# Fitting a minibinder to a Penicillium bHLH protein

Oily side chains are hard to fit: they must fill the space available without crowding it, while nearby polar groups still need partners. The target, a bHLH domain-containing protein from Penicillium, poses this problem on a mostly helical surface where methionines and leucines lie beside glutamates and glutamines.

Target sequence: MRPIAIISDDHLEMLTRIRVRAASRAEARQRIFVQASFVMETLQGIMDQPYPHQLSIATLLQYTEQHMQDLLEEIGGLSVEEQHDSHIATAIWGETGESHED

The starting binder, 90 residues long: MSPEIEEILAEARRYPFVLDFLRARLRELEAAERERREGGPATPAEKRRRRIRIAFLVLAGVVVSPRPPPDAIGFAKDMVRRIFAALRRL

This is the structural model for those sequences.
Amino acid sequence: MRPIAIISDDHLEMLTRIRVRAASRAEARQRIFVQASFVMETLQGIMDQPYPHQLSIATLLQYTEQHMQDLLEEIGGLSVEEQHDSHIATAIWGETGESHED
Amino acid sequence: MSPEIEEILAEARRYPFVLDFLRARLRELEAAERERREGGPATPAEKRRRRIRIAFLVLAGVVVSPRPPPDAIGFAKDMVRRIFAALRRL
């Protein structure tokens, strides 16, 4: 039998902030997906060009590579933040469970 | 299956979300490859372009993964560098 868990105001605030950050990450992932799709379509267009070595193509490739690297770095940051928030939520749950399951 | 595809799948197998995404998209690429082979063997330029397109699918798999491990991000960054180096040689 499991008693009703008591969550402190501080823990509720932390869980609320985690939920807000998760929503923000979902929005960022949607934006990143759209931007990465545009990068991939742009590169596919470059590959279909008969003369891909022209100067304007080189400039586009340089910008596009940096843009893709930046998107991947952002994805990495979102993953780290999500792992951190997951650890916090697990710790709150463990503290709550341990305090009332004895 | 082409050696380029096998190499990419071998690198991606450590990242199951990427591999699942790749398998769905690779069926489309293999169908296109069968049609092109009916027109004769692929030129070196066509092989490079196909390899680059497969690498794009790997990147797409990492982008759509809900929780990519840090290894997958590093792998994807290295793949981007390799893709763009290959594109500069076209």

All structures here are models, and every effect on binding is computed rather than measured. Each candidate is made from the best design so far and ranked against it.

## The hydrophobic center

Q: What happens when the binder has L to P at position 59?

A: The candidate ranks far worse. L59, in helix 3, rests against the target's M68 and L72, whereas the proline version has no reliable pose. Proline lacks both leucine's reach and the backbone NH that a helix uses, so it probably costs contact and helix shape together.

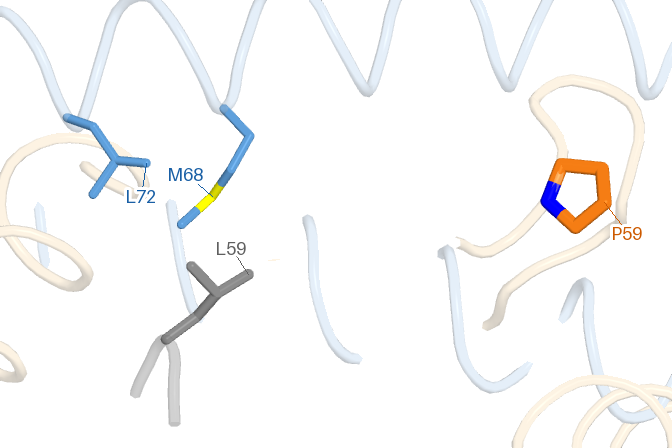
L to P at position 59, laid onto the earlier pose near target M68 and L72, with the old side chain gray, the new one orange and target residues blue. Here and below, any dashes link polar atoms that lie close in one sampled model; the description keeps to bonds found in a majority of the models.

Q: How does F to L at position 84 fare?

A: It ranks worse. F84, in helix 4, lies against the target's L43, L61, T64 and E65, and with leucine the model cannot place the binder confidently. Leucine is also hydrophobic, which suggests that the ring's size and flat shape matter here.

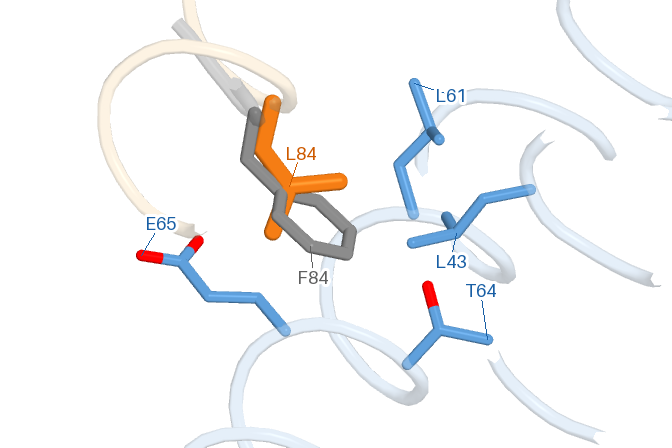
F to L at position 84, with target L43, L61, T64 and E65.

Q: What about V to I at position 64 together with F to R at position 84?

A: The pair ranks far worse. V64 in helix 3 originally touches the target's F33, but neither new residue has contacts that can be trusted. A charge in F84's largely oily surroundings is a plausible cause, though the isoleucine may contribute.

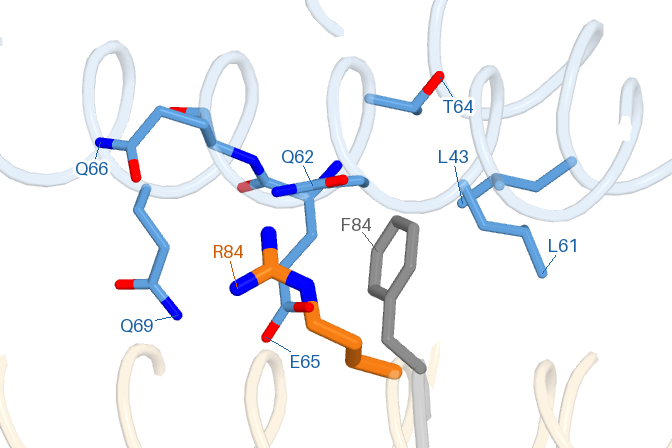
F to R at position 84, laid onto the earlier pose near target L43, L61, T64 and E65.

## Helix 4 and the loop before it

Q: Does P to A at position 66 change the ranking?

A: Yes, this candidate ranks worse and has no dependable pose. P66 only grazes the target's R29 and E82, so lost contact explains little. Proline may instead stiffen this binder loop in a useful shape.

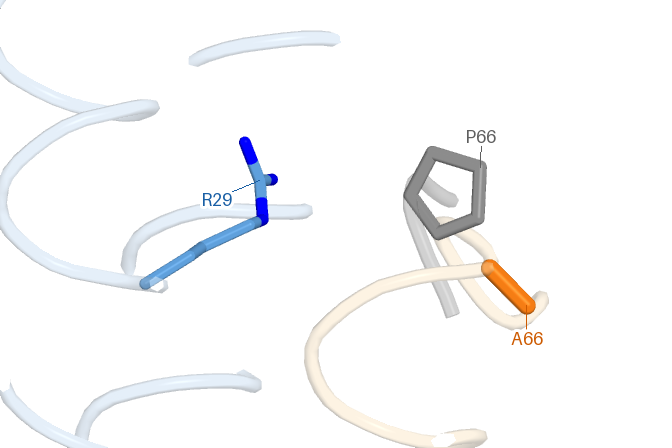
P to A at position 66, with target R29.

Q: What comes of V to T at position 80?

A: The candidate ranks better and becomes the best design so far. Threonine, like valine, sits in helix 4 against the target's M68 and Q69. Elsewhere, the binder's P66 gains a backbone hydrogen bond to target R29, while its V63 loses touch with F33. Threonine keeps valine's small, branched shape but adds a hydroxyl, which may suit a spot shared by a methionine and a polar glutamine.

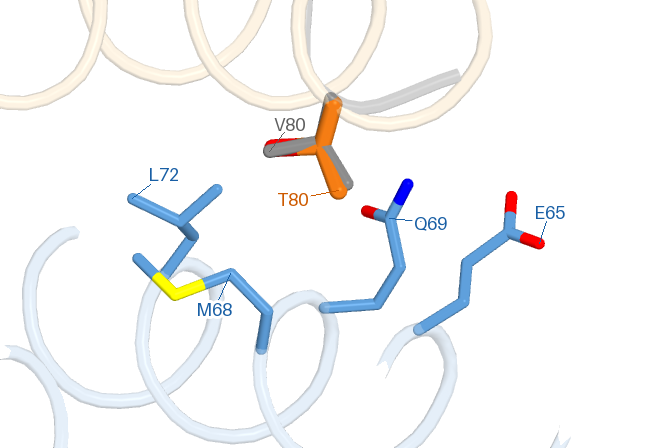
V to T at position 80, with target E65, M68, Q69 and L72.

Q: How do V to A at position 63 and F to Y at position 84 do together?

A: They rank far worse, with no convincing placement on the target. Beforehand, V63 in helix 3 touches target M40, and F84 occupies its site by L43 and L61. Alanine removes hydrophobic bulk and tyrosine adds a hydroxyl that may not fit; either could be responsible.

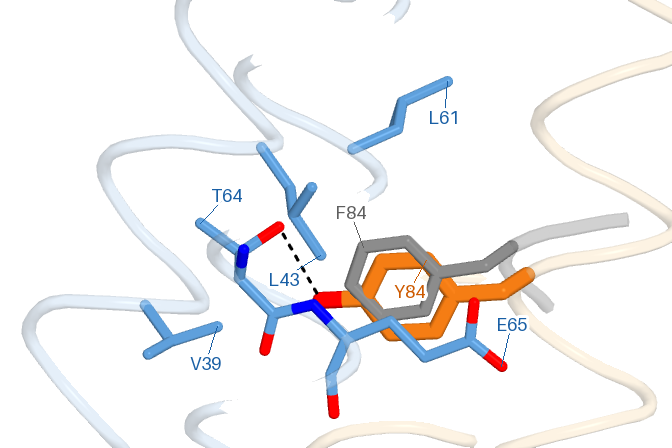
F to Y at position 84, with target V39, L43, L61, T64 and E65.

Q: What is the effect of L to F at position 87?

A: This one ranks worse. L87, late in helix 4, meets the target's L43, M47 and L61. Phenylalanine keeps those partners and adds I46, and the binder's V63 picks up target A36. The contacts do not explain the drop, but they show that touching more residues need not improve predicted binding.

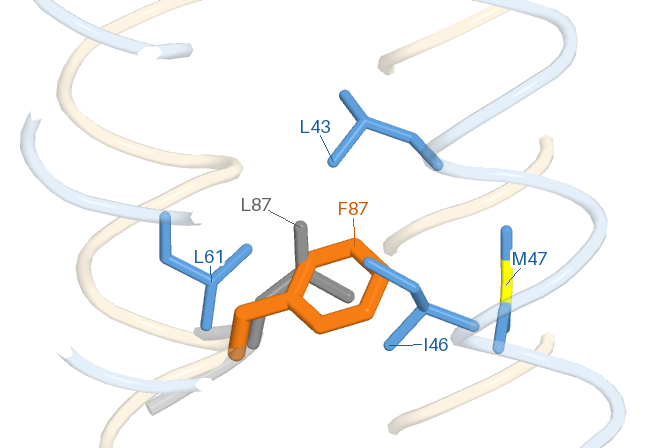
L to F at position 87, with target L43, I46, M47 and L61.

## Side chains along helices 3 and 4

Q: Where does R to H at position 49 land?

A: It ranks worse. From helix 3, R49 donates a hydrogen bond to the backbone of target M47, a residue that histidine only brushes. The shorter side chain probably cannot span the gap, and a new contact between binder V63 and target A36 does not make up the difference.

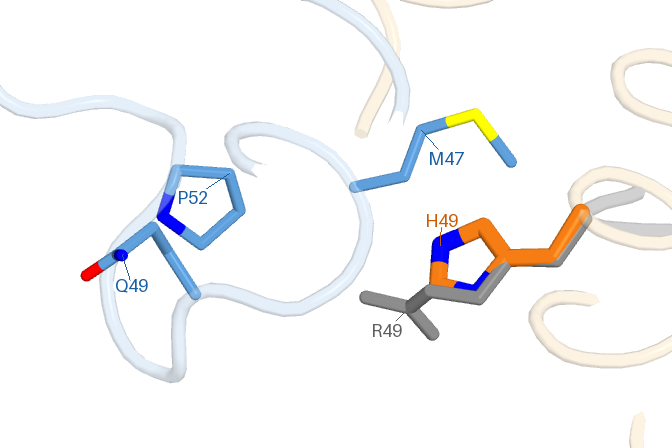
R to H at position 49, with target M47, Q49 and P52.

Q: And T to H at position 80?

A: The result ranks far worse. T80 fits against the target's M68 and Q69, but with histidine the pose becomes uncertain. Since both valine and threonine are accommodated, the ring is likely too bulky.

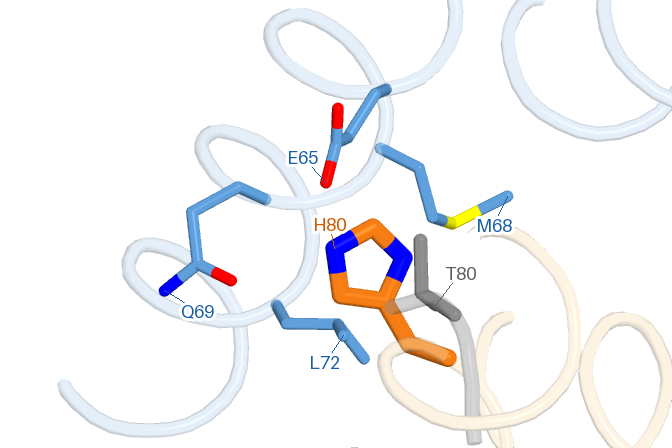
T to H at position 80, with target E65, M68, Q69 and L72.

Q: What follows from F to M at position 56 with R to Q at position 67?

A: The candidate ranks far better, and both mutations pass into the best design so far. In helix 3, F56 touches the target's M40 and L43; M56 keeps these and extends to Q44 and M47, perhaps because a flexible chain follows the surface more closely than a ring. In the loop, Q67 stays against target E82, replacing arginine's salt bridge with a hydrogen bond. The binder's A60 loses its hold on M40. Neither mutation is tested alone, so the credit belongs to the pair.

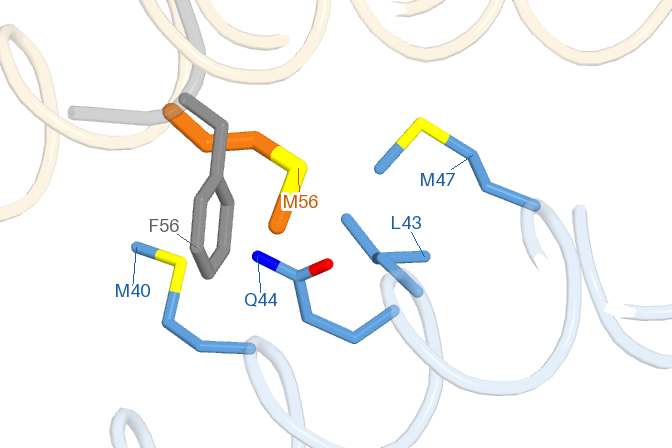
F to M at position 56, with target M40, L43, Q44 and M47.

Q: How does V to N at position 63 fare alongside F to Y at position 84?

A: This combination ranks far worse and yields no trustworthy pose. V63 now rests on target I75, and F84 remains by L43 and L61, so both mutations bring polar groups to hydrophobic partners. Tyrosine again arrives with a change at position 63, leaving its own effect unknown.

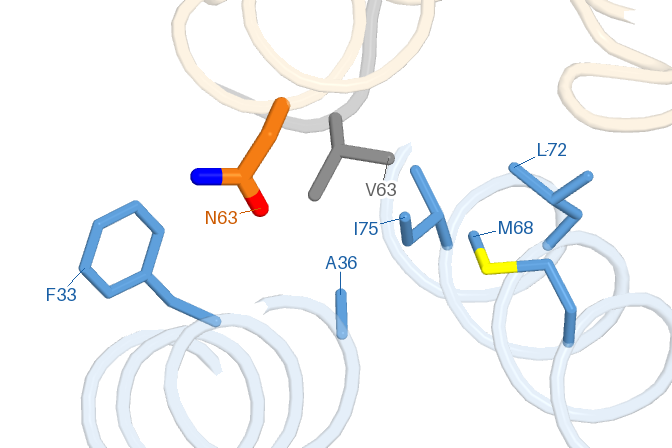
V to N at position 63, laid onto the earlier pose near target F33, A36, M68, L72 and I75.

Q: What does R to N at position 53 do?

A: It ranks worse. R53, in helix 3, hydrogen-bonds to the target's Q44 and leans on M47. Asparagine preserves the bond but loses M47, while binder V63 gains target A36. Arginine's long carbon stem seems useful here, apart from its polar tip.

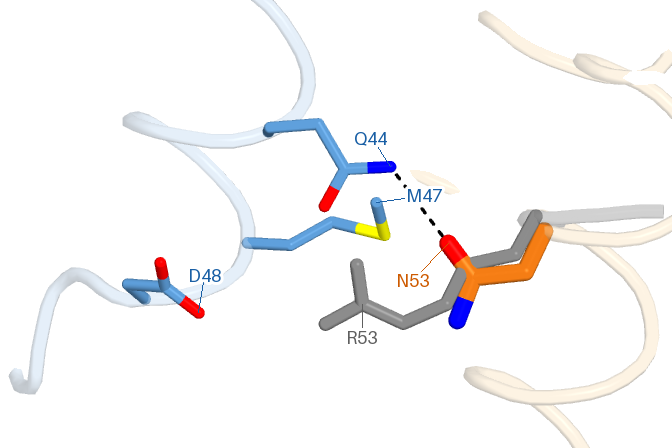
R to N at position 53, with target Q44, M47 and D48.

Q: What about M to L at position 56 plus L to H at position 87?

A: Together they rank far worse, and the model finds no secure pose. Beforehand, M56 spans the target's M40, L43, Q44 and M47, and L87 meets L43, M47 and L61. Branched leucine may follow that surface poorly, or polar histidine may be unwelcome there; the effects cannot be separated.

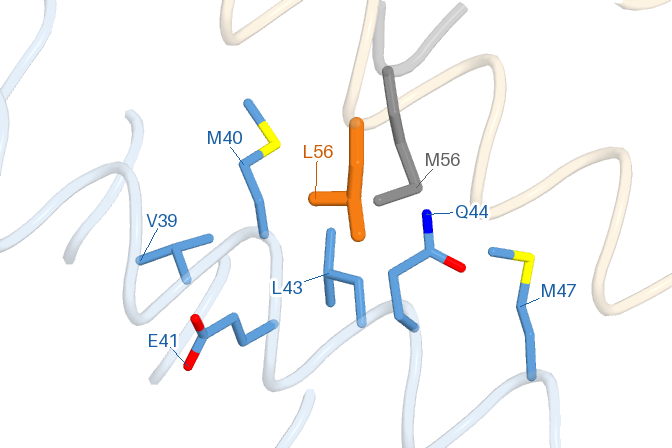
M to L at position 56, laid onto the earlier pose near target M40, L43, Q44 and M47.

Q: How does the binder respond to L to Q at position 59 with T to E at position 80?

A: The candidate ranks far worse and cannot be positioned with confidence. L59 had lain against the target's M40, M68 and L72, and T80 against M68 and Q69. Glutamine puts an amide among oily residues, while glutamate brings length and a negative charge near target E65. Either may hurt.

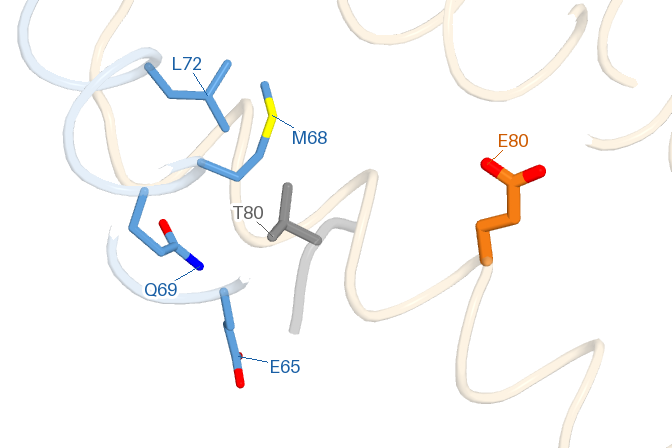
T to E at position 80, laid onto the earlier pose near target E65, M68, Q69 and L72.

Q: Does A to I at position 60 make a difference?

A: The ranking stays about the same, and the mutation is not carried forward. A60, in helix 3, hardly reaches target M40, whereas isoleucine settles against both A36 and M40. Binder V63 also gains A36. There appears to be room for a larger side chain, but no clear predicted benefit.

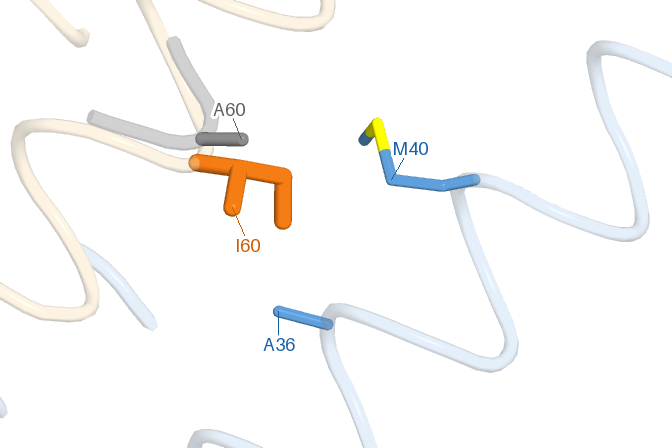
A to I at position 60, with target A36 and M40.

## The loop after helix 1

Q: What happens with Y to T at position 15?

A: It ranks better and becomes the best design so far. Neither residue makes lasting contact with the target, yet the pose shifts. The binder's S2 gains a backbone hydrogen bond to target E41, and its I5 comes against M40 and E41. Meanwhile, binder R49 loses its hydrogen bond to the M47 backbone, and R53 and M56 no longer rest on M47. The effect is presumably indirect, perhaps through how this loop positions helix 1.

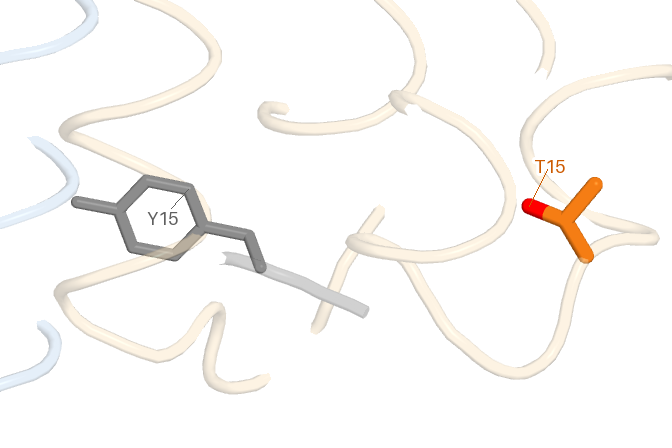
Y to T at position 15, with the old binder laid onto the new pose and no target residue close enough to draw.

## What this target wants

The best design overall carries Y to T at position 15, F to M at position 56, R to Q at position 67 and V to T at position 80. It ranks far better than the start, and its predicted interface is confident.

Final sequence: MSPEIEEILAEARRTPFVLDFLRARLRELEAAERERREGGPATPAEKRRRRIRIAMLVLAGVVVSPQPPPDAIGFAKDMTRRIFAALRRL

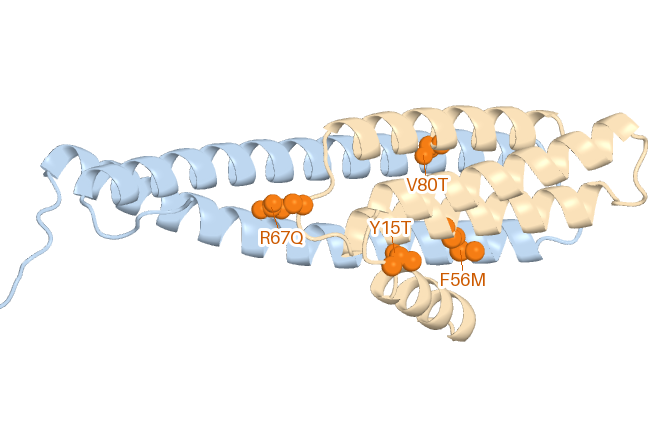
The final complex, with the target pale blue, the binder pale orange and the side chains that differ from the start as orange spheres.

The predictions favor a closely fitted hydrophobic center. Binder F84 supplies a ring against target L43, L61, T64 and E65, with L87 beside L61. In the final pose, binder L59 covers target A36, V39 and M68, and V63 meets F33 and A36. Position 80 does best with small, polar threonine against M68 and Q69. Flexible M56, on target M40 and L43, is favored in combination with Q67 beside E82.

At the rim, the models prefer long arginines at binder positions 49 and 53, although both preferences were tested before the pose shifted. Binder R49, K77 and R88 end up in salt bridges with target D48, E73 and E65, respectively. In the binder's loops, P66 and T15 are favored, probably for their influence on shape.

The predictions argue against proline at position 59, a smaller side chain at 84, and a bulky ring at 80 or 87. Polar or charged replacements at 59, 63, 84 and 87 also look risky, though that evidence comes only from paired mutations. Extra contacts alone are a poor guide to predicted binding on this surface.